# A helical minibinder against a Rieske protein

The starting design is a three-helix minibinder of 67 residues, set against a Rieske (2Fe-2S) protein from Pseudonocardiaceae. All structures and outcomes described here come from a structural model, so they are plausible predictions that no experiment has checked.

Target: MVLVPLGDGAGASAWVVTAPDGRDVAVFRLDDGSLRAVQAACPHRAGPLAEGRLLQAGDGAADATIMCPSHWYRFSLETGRNMTMPGDGLACYPVVDHDGVPHAELPPPPVPSSWSERLRAHARGDV

Starting binder: QIYRFLERARDRMEAVELLIDELDREGKIDDKETFRQNARQNIDAFKSDEELESQIERSIRFHLGRQ

Predicted structure:
């Protein structure tokens, strides 16, 4: 488990923090002041989610969502679910208070699979 | 500049089509069909034209601000 301090965003409603291992985390402040932390890169083509539009429910119990500015995929900030179509969702990180400072709880970084990475490189023609 | 598409468009989806066409003309968008499809799925999620205009502005800044 990796704890990443989120800061206060200097008054912004969306910002990015970087974990010690280099993973970027997008942080969003909702209207009620609560924070949400998710992967910063859109799963489609790595669009910058923190530069997207935060949309808070127009109907019923709908989740707060973030719409990527690149190709307008929209994701739940509560579950990470792709709200535009079935497909890859976002990693969502629990926000916890640690000594009075909000932190995101990230899983340990995955052990790289160089074999899988080599296969992907060959499929793209990168060698 | 950021609101010109909504001034020319008859409805919200036409405003997005004008945006996609402009980005395509500038050579600044890949996968425009995905963009179009996603816009159709989300167009009614905007509570106001101001919210739509904000998203259009963000898309312009992202796509046209890239090097």
């Amino acid at each position: 488990m990796v704890l990443v301090p989120l800061g206060d965003g200097a008054g912004a409603s969306a910002w990015v923090v970087t974990a010690p291992d280099g993973r970027d985390v997008a942080v969003f402040r909702l209207d009620d002041g609560s924070l949400r932390a998710v992967q910063a890169a859109c799963p489609h083509r790595a669009g910058p989610l923190a530069e997207g539009r935060l949309l808070q429910a127009g109907d019923g119990a709908a989740d707060a969502t973030i719409m990527c500015p690149s190709h307008w995929y929209r994701f739940s900030l509560e579950t990470g679910r792709n709200m535009t179509m079935p497909g890859d969702g976002l990693a969502c990180y629990p926000v916890v208070d640690h000594d009075g400072v909000p932190h995101a709880e990230l899983p340990p970084p995955p052990v790289p699979s160089s074999w899988s990475e080599r296969l992907r490189a060959h499929a793209r023609g990168d060698v | 500049q950021i609101y010109r598409f909504l001034e020319r468009a008859r409805d919200r989806m036409e405003a997005v089509e004008l945006l996609i066409d402009e980005l395509d003309r500038e050579g600044k968008i890949d996968d425009k069909e995905t963009f179009r499809q996603n816009a159709r799925q989300n167009i009614d999620a905007f509570k106001s034209d101001e919210e739509l205009e904000s998203q259009i502005e963000r898309s312009i800044r992202f796509h046209l601000g890239r090097q």

The binder surrounds the target's Trp72 with side chains from all three helices, including Val16, Phe35, Ala39, Leu52 and Ile56. On one side, binder Asn38 and Asn42 hydrogen-bond to the target backbone at His71 and Trp72, while the loop before helix 2 meets target His44 and Arg45. On the other, helix 3 lies across target Arg53, Pro69 and Ser70.

Each trial edits the binder and is compared with the baseline, the best design so far. Edits carry forward only when they produce a new baseline.

## Helix 3 and the rim of the site

Trial 1 combines F46I and S59F, and is predicted to destabilize the complex greatly. In the baseline, binder Phe46 rests on target Leu55, Met67 and Trp72, and binder Ser59 hydrogen-bonds to Trp72 and the backbone of target Pro69. Isoleucine offers no flat ring for packing, and phenylalanine replaces a small hydroxyl with nonpolar bulk. The variant has no reliable pose, and either edit could be responsible.

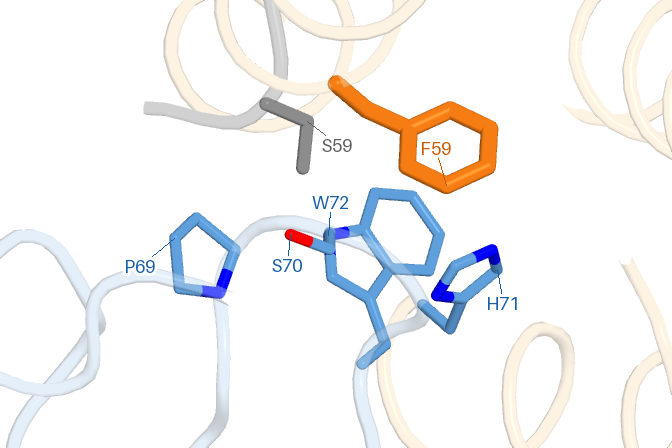
S59F beside target Pro69, Ser70, His71 and Trp72, with the old side chain in gray, the new one in orange and the target in blue. Dashes in these pictures mark polar contacts in a single prediction; only those that persist from model to model count as bonds in the text.

Trial 2, D30E, is predicted to leave stability essentially unchanged. Binder Asp30, in the loop before helix 2, forms a salt bridge with target Arg45 and a hydrogen bond with His71. Glutamate keeps the salt bridge and bonds to His71 through its own backbone. Either length of acid seems able to reach the flexible arginine. Asp30 stays.

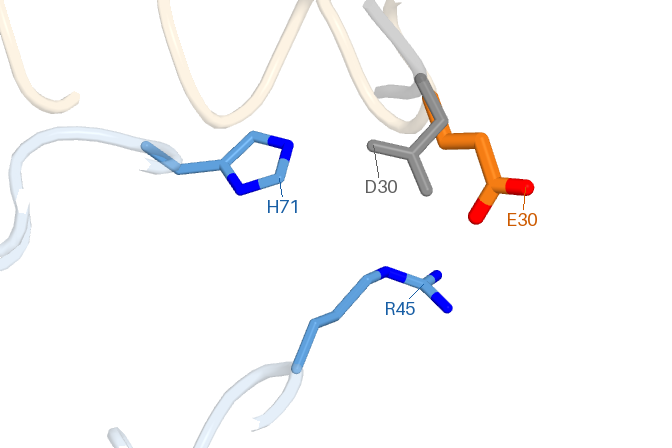
D30E with target Arg45 and His71.

Trial 3 makes Q41I, which is predicted to stabilize the complex. Position 41 on helix 2 leans on target Thr84 both before and after the edit. The glutamine makes no hydrogen bond to the target, so a branched hydrocarbon may be a better match for threonine's methyl group. This design becomes the baseline.

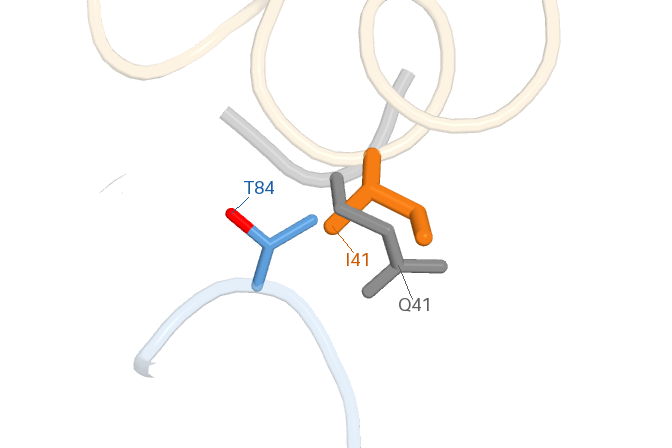
Q41I next to target Thr84.

In trial 4, S59Y is predicted to destabilize the complex. Tyrosine lies against target Pro69 and Ser70 and bonds to the Ser70 backbone, but gives up both of serine's hydrogen bonds. Nearby, binder Gln55 loses its hold on target Met67 and Cys68. A large ring at position 59 probably keeps helix 3 from seating closely, which would also fit trial 1.

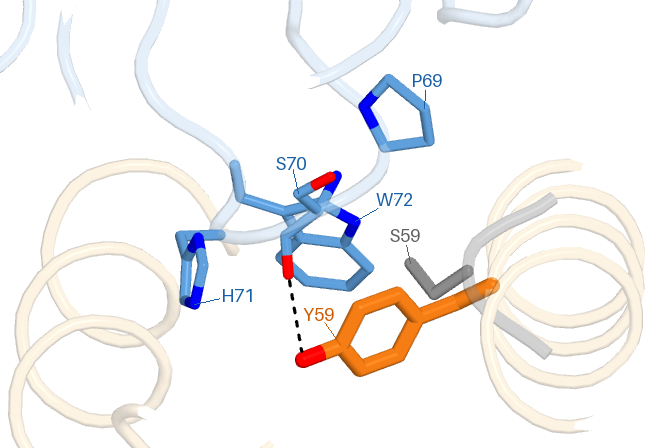
S59Y among target Pro69, Ser70, His71 and Trp72.

## The central faces of helices 2 and 3

Trial 5 brings together V16W, N38S and Q55L, with a large predicted destabilization of the complex. Binder Val16 and Gln55 both touch target Trp72, and Gln55 also bonds to the Cys68 backbone. Binder Asn38 bonds to the His71 backbone while fitting against Trp72, Tyr73 and Thr84. Tryptophan could crowd the center, serine may be too short, and leucine's side chain cannot hydrogen-bond. No dependable pose emerges to distinguish these explanations.

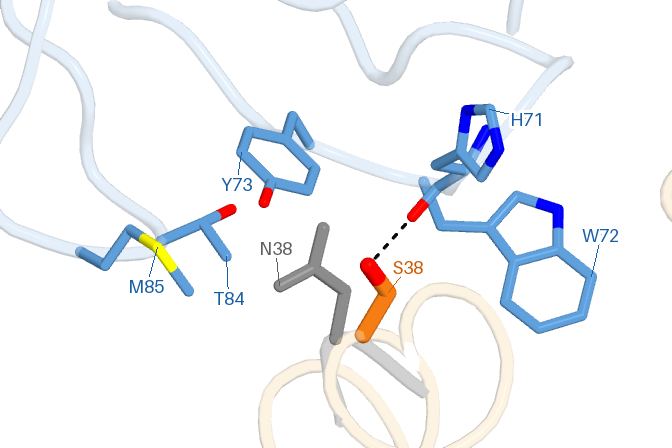
N38S with target His71, Trp72, Tyr73, Thr84 and Met85.

Trial 6 tests N38K, K47T and E51F, which together are predicted to destabilize the complex severely. Besides removing the Asn38 amide, they replace binder Lys47, which reaches target Gly58 and Asp59, and binder Glu51, which pairs with target Arg53. Lysine is a poor mimic of a compact amide, and the other two edits erase charges that complement the target. The model cannot place this variant with confidence, so the cause remains open.

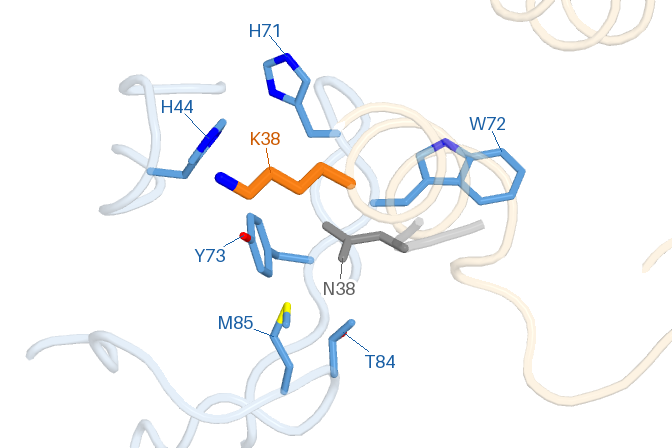
N38K, laid onto the earlier design's pose, near target His71, Trp72, Tyr73 and Thr84.

Trial 7 pairs F35L with Q55F, and the pair is predicted to stabilize the complex. On helix 2, Leu35 keeps the old phenylalanine's contacts with target His71 and Trp72. On helix 3, Phe55 gives up glutamine's bond to the Cys68 backbone but spreads across target Gly52, Arg53, Met67, Pro69 and Trp72. Binder Glu51 and Arg58 lose some packing in that area. A broad ring plausibly suits the methionine, proline and tryptophan surfaces, though neither edit is tested alone. Both enter the baseline.

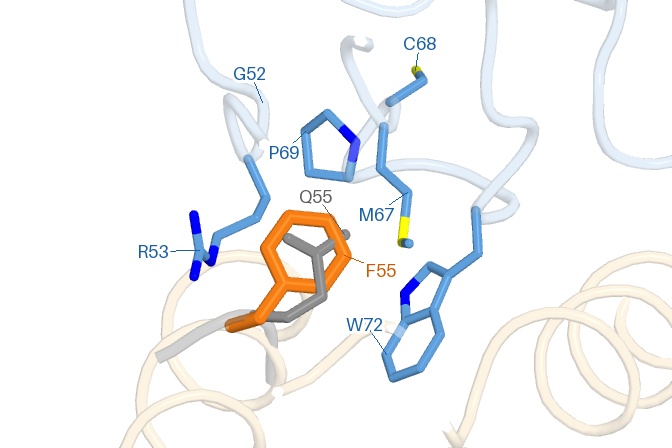
Q55F with target Gly52, Arg53, Met67, Cys68, Pro69 and Trp72.

## Helix 2 and its flanking loops

Trial 8, comprising D30N, Q37M and F46L, is predicted to destabilize the complex. Binder Asn30 remains against target Arg45 but lacks the charge for a salt bridge. Met37 touches target Met85 just as glutamine does. In the loop after helix 2, Leu46 retains target Arg53 and Trp72 but no longer reaches Met67. Binder Lys47 also loses its salt bridge to target Asp59, and binder Leu52 leaves Trp72. Lost charge pairing and thinner packing may both contribute.

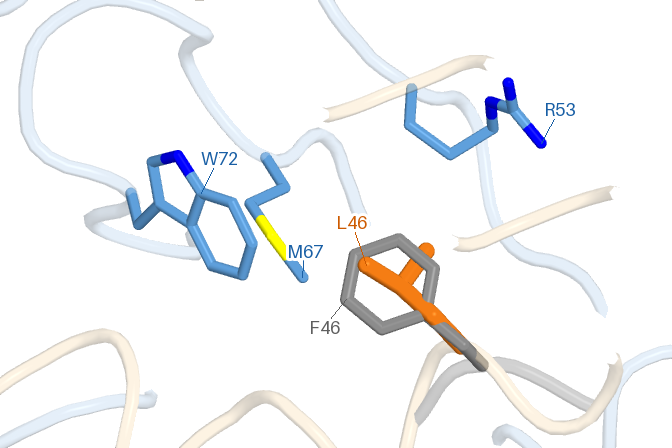
F46L beside target Arg53, Met67 and Trp72.

Trial 9 introduces T34E and Q37R on helix 2, and the prediction is a destabilized complex. Both new side chains hydrogen-bond to target Tyr73, and Arg37 still touches Met85. However, Glu34 lacks threonine's contact with target His71. Binder Asp30 loses its bonds to Arg45 and His71, and binder Asp31 its bond to target His44. The new bonds appear to come at the expense of the neighboring loop's existing network.

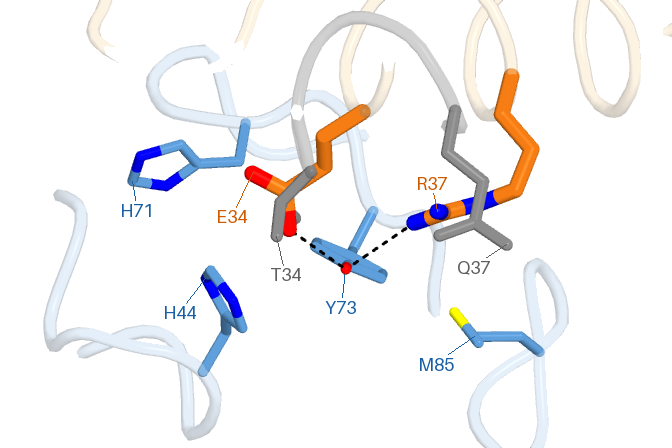
T34E and Q37R with target His44, His71, Tyr73 and Met85.

## The shell around the target's Trp72

For trial 10, the single edit I56L is predicted to destabilize the complex. Both isomers sit against target Trp72 from helix 3, and the variant even adds contacts elsewhere, such as binder Phe55 with target Cys68. The contacts do not explain the loss.

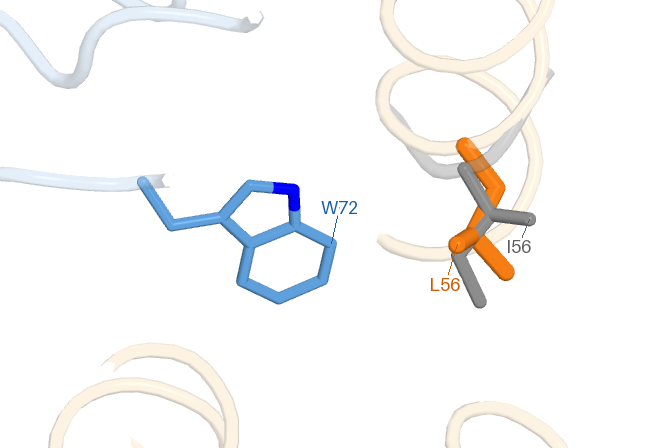
I56L against target Trp72.

Trial 11 makes V16L, D31Y and I41K, a set predicted to destabilize the complex. Binder Leu16 only grazes target Trp72. Tyr31 trades aspartate's bond to target His44 for contacts with Arg45 and His71, while Lys41 stays on target Thr84 but brings a charge. Binder Leu19 and Ile20 now meet Trp72 as Phe46 and Leu52 lose it, and the Lys47 salt bridge breaks. This suggests that the binder shifts around the tryptophan, although no single edit can be blamed.

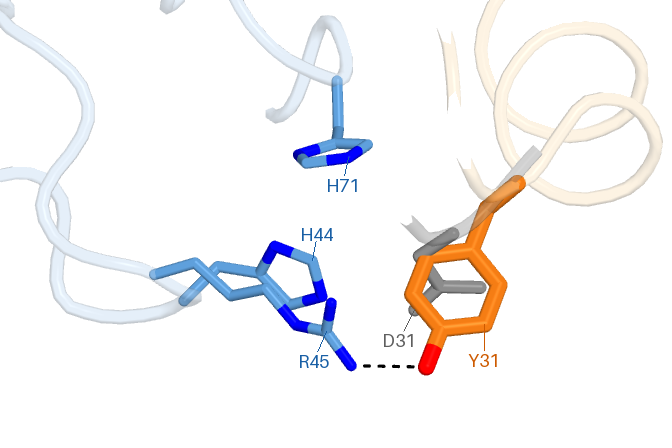
D31Y near target His44, Arg45 and His71.

Trial 12 combines V16F, E51R and F62N, and is predicted to destabilize the complex sharply. In the baseline, binder Val16 touches target Trp72, Glu51 pairs with target Arg53, and Phe62 rests on target Pro48. The edits add bulk at the center, turn an attractive charge pair into a potentially repulsive one, and exchange a ring for an amide. Without a trustworthy pose, their effects cannot be separated.

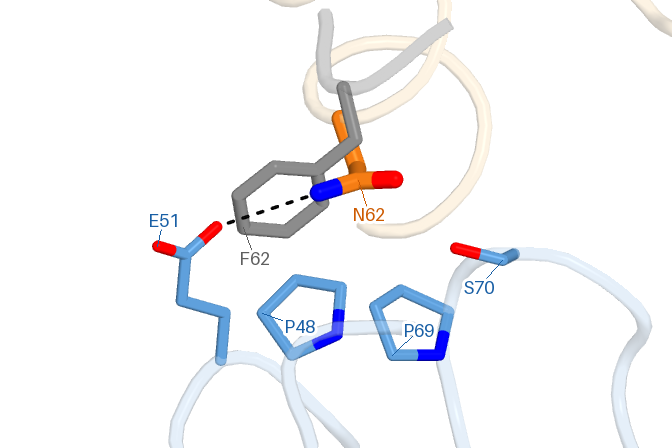
F62N with target Pro48, Glu51, Pro69 and Ser70.

Trial 13 is L19K, predicted to neither stabilize nor destabilize the complex appreciably. Binder Leu19 on helix 1 only brushes target Trp72, and lysine makes no lasting target contact. Binder Val16 also slips off the tryptophan, suggesting that helix 1 contributes little direct grip. The baseline keeps Leu19.

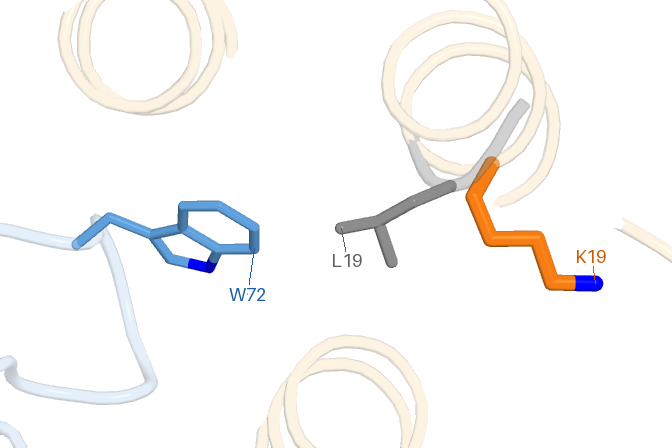
L19K near target Trp72.

With L52A, trial 14 is predicted to destabilize the complex. Binder Leu52 on helix 3 covers part of target Trp72, which alanine no longer reaches consistently. Binder Arg58 also loses a bond to the backbone of target Glu51. The shorter side chain probably leaves a gap in the nonpolar shell around the indole ring.

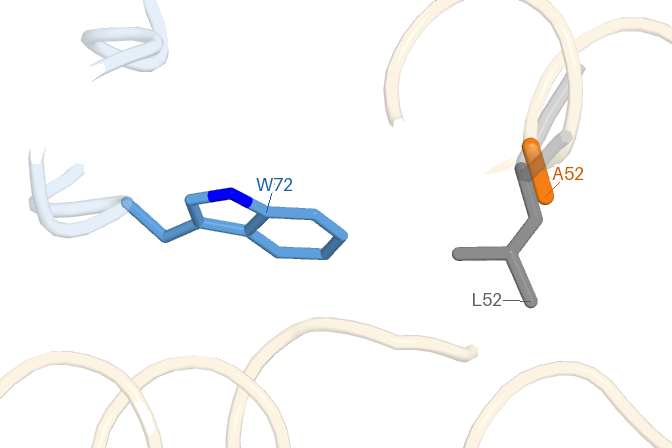
L52A beside target Trp72.

## Helix 2 at the strand and helix 3 at the prolines

Trial 15 joins N42Q, I56L and F62N, and is predicted to stabilize the complex. Binder Gln42 preserves asparagine's packing on target Met67 and its hydrogen bonds to Arg74, Thr84 and the Trp72 backbone. Leu56 stays on Trp72. Whereas Phe62 touches only target Pro48 in the baseline, Asn62 also meets Pro69 and hydrogen-bonds to Ser70. Binder Thr34 gains a contact with target His44.

The bond to Ser70 is a plausible source of the gain, but only the combination can be credited. I56L is unfavorable alone in trial 10, so it is either outweighed here or behaves differently with new neighbors. All three edits enter the baseline.

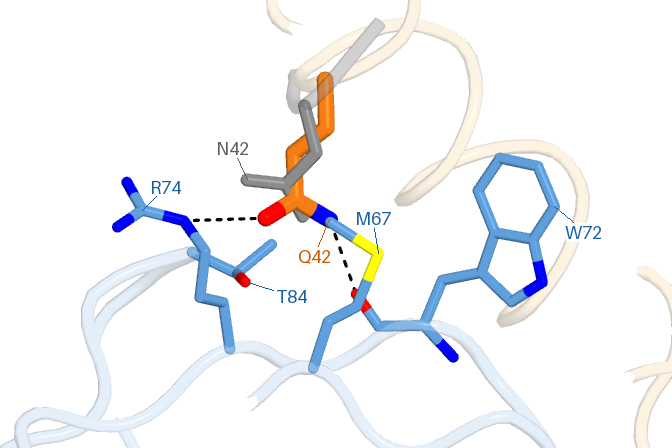
N42Q among target Met67, Trp72, Arg74 and Thr84.

Trial 16 applies T34E, Q37R and N62Y, which are predicted to destabilize the complex substantially. Binder Glu34 bonds to target His44 and Tyr73 but loses His71, and Arg37 makes only glancing contact with Tyr73 and Met85. Binder Asp31 comes away from His44, echoing trial 9. Tyr62 touches target Pro48 and Ser70, but without the Ser70 hydrogen bond or the Pro69 contact, and binder Leu52 leaves Trp72. Disruption on either side of the interface could account for the result.

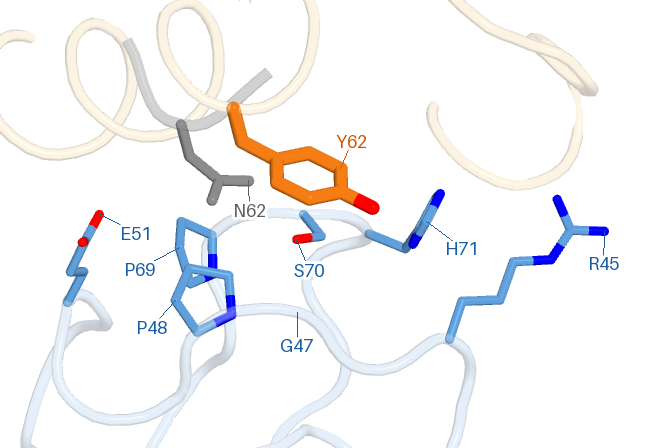
N62Y with target Arg45, Gly47, Pro48, Glu51, Pro69, Ser70 and His71.

Trial 17 makes N62Y alone, and it is predicted to destabilize the complex strongly. The ring lies on target Gly47, Pro48 and Ser70, again without asparagine's hydrogen bond. Farther away, binder Gln42 loses its bond to the Trp72 backbone and Leu52 loses its packing. This edit is therefore sufficient for a large loss without the other two from trial 16. Since earlier baselines accommodate phenylalanine here, ring size alone is an incomplete explanation. The lost bond, tyrosine's extra hydroxyl and the changed neighbors may all matter.

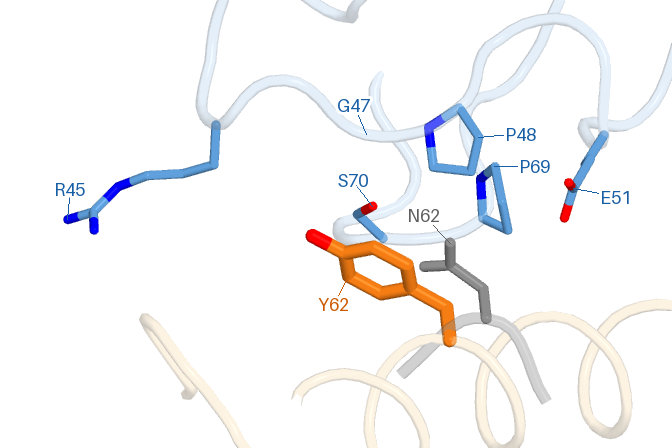
N62Y near target Gly47, Pro48, Pro69 and Ser70.

## What this target wants from a binder

The best design is that of trial 15, carrying F35L, Q41I, N42Q, Q55F, I56L and F62N. It is predicted to form a far more stable complex than the starting design, with a confidently modelled interface.

Final binder: QIYRFLERARDRMEAVELLIDELDREGKIDDKETLRQNARIQIDAFKSDEELESFLERSIRNHLGRQ

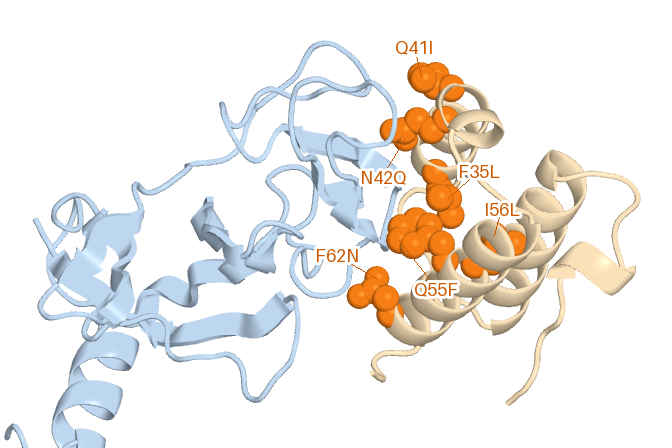
The whole final complex, with the target in pale blue, the binder in pale orange and side chains that differ from the start as orange spheres.

The predictions favor a close nonpolar shell around target Trp72, supplied by binder Leu35, Ala39, Phe46, Leu52, Phe55 and Leu56, with Ile41 covering target Thr84. Single edits support leucine over alanine at 52 and isoleucine over glutamine at 41. Support for the ring at 55 comes from a paired edit.

Around that shell, they favor modestly sized polar side chains: amides at binder positions 38 and 42 for the target backbone, serine at 59 for target Pro69 and Trp72, and asparagine at 62 for target Ser70. At the rim, the favored design has acids at binder positions 30 and 31 facing target Arg45 and His44, Glu51 facing target Arg53, and Lys47 facing target Asp59. Several of these preferences rest only on combined edits.

The clearest things to avoid, by these predictions, are tyrosine at binder positions 59 or 62, alanine at 52, and the T34E and Q37R pair, whose new hydrogen bonds come with the loss of existing ones.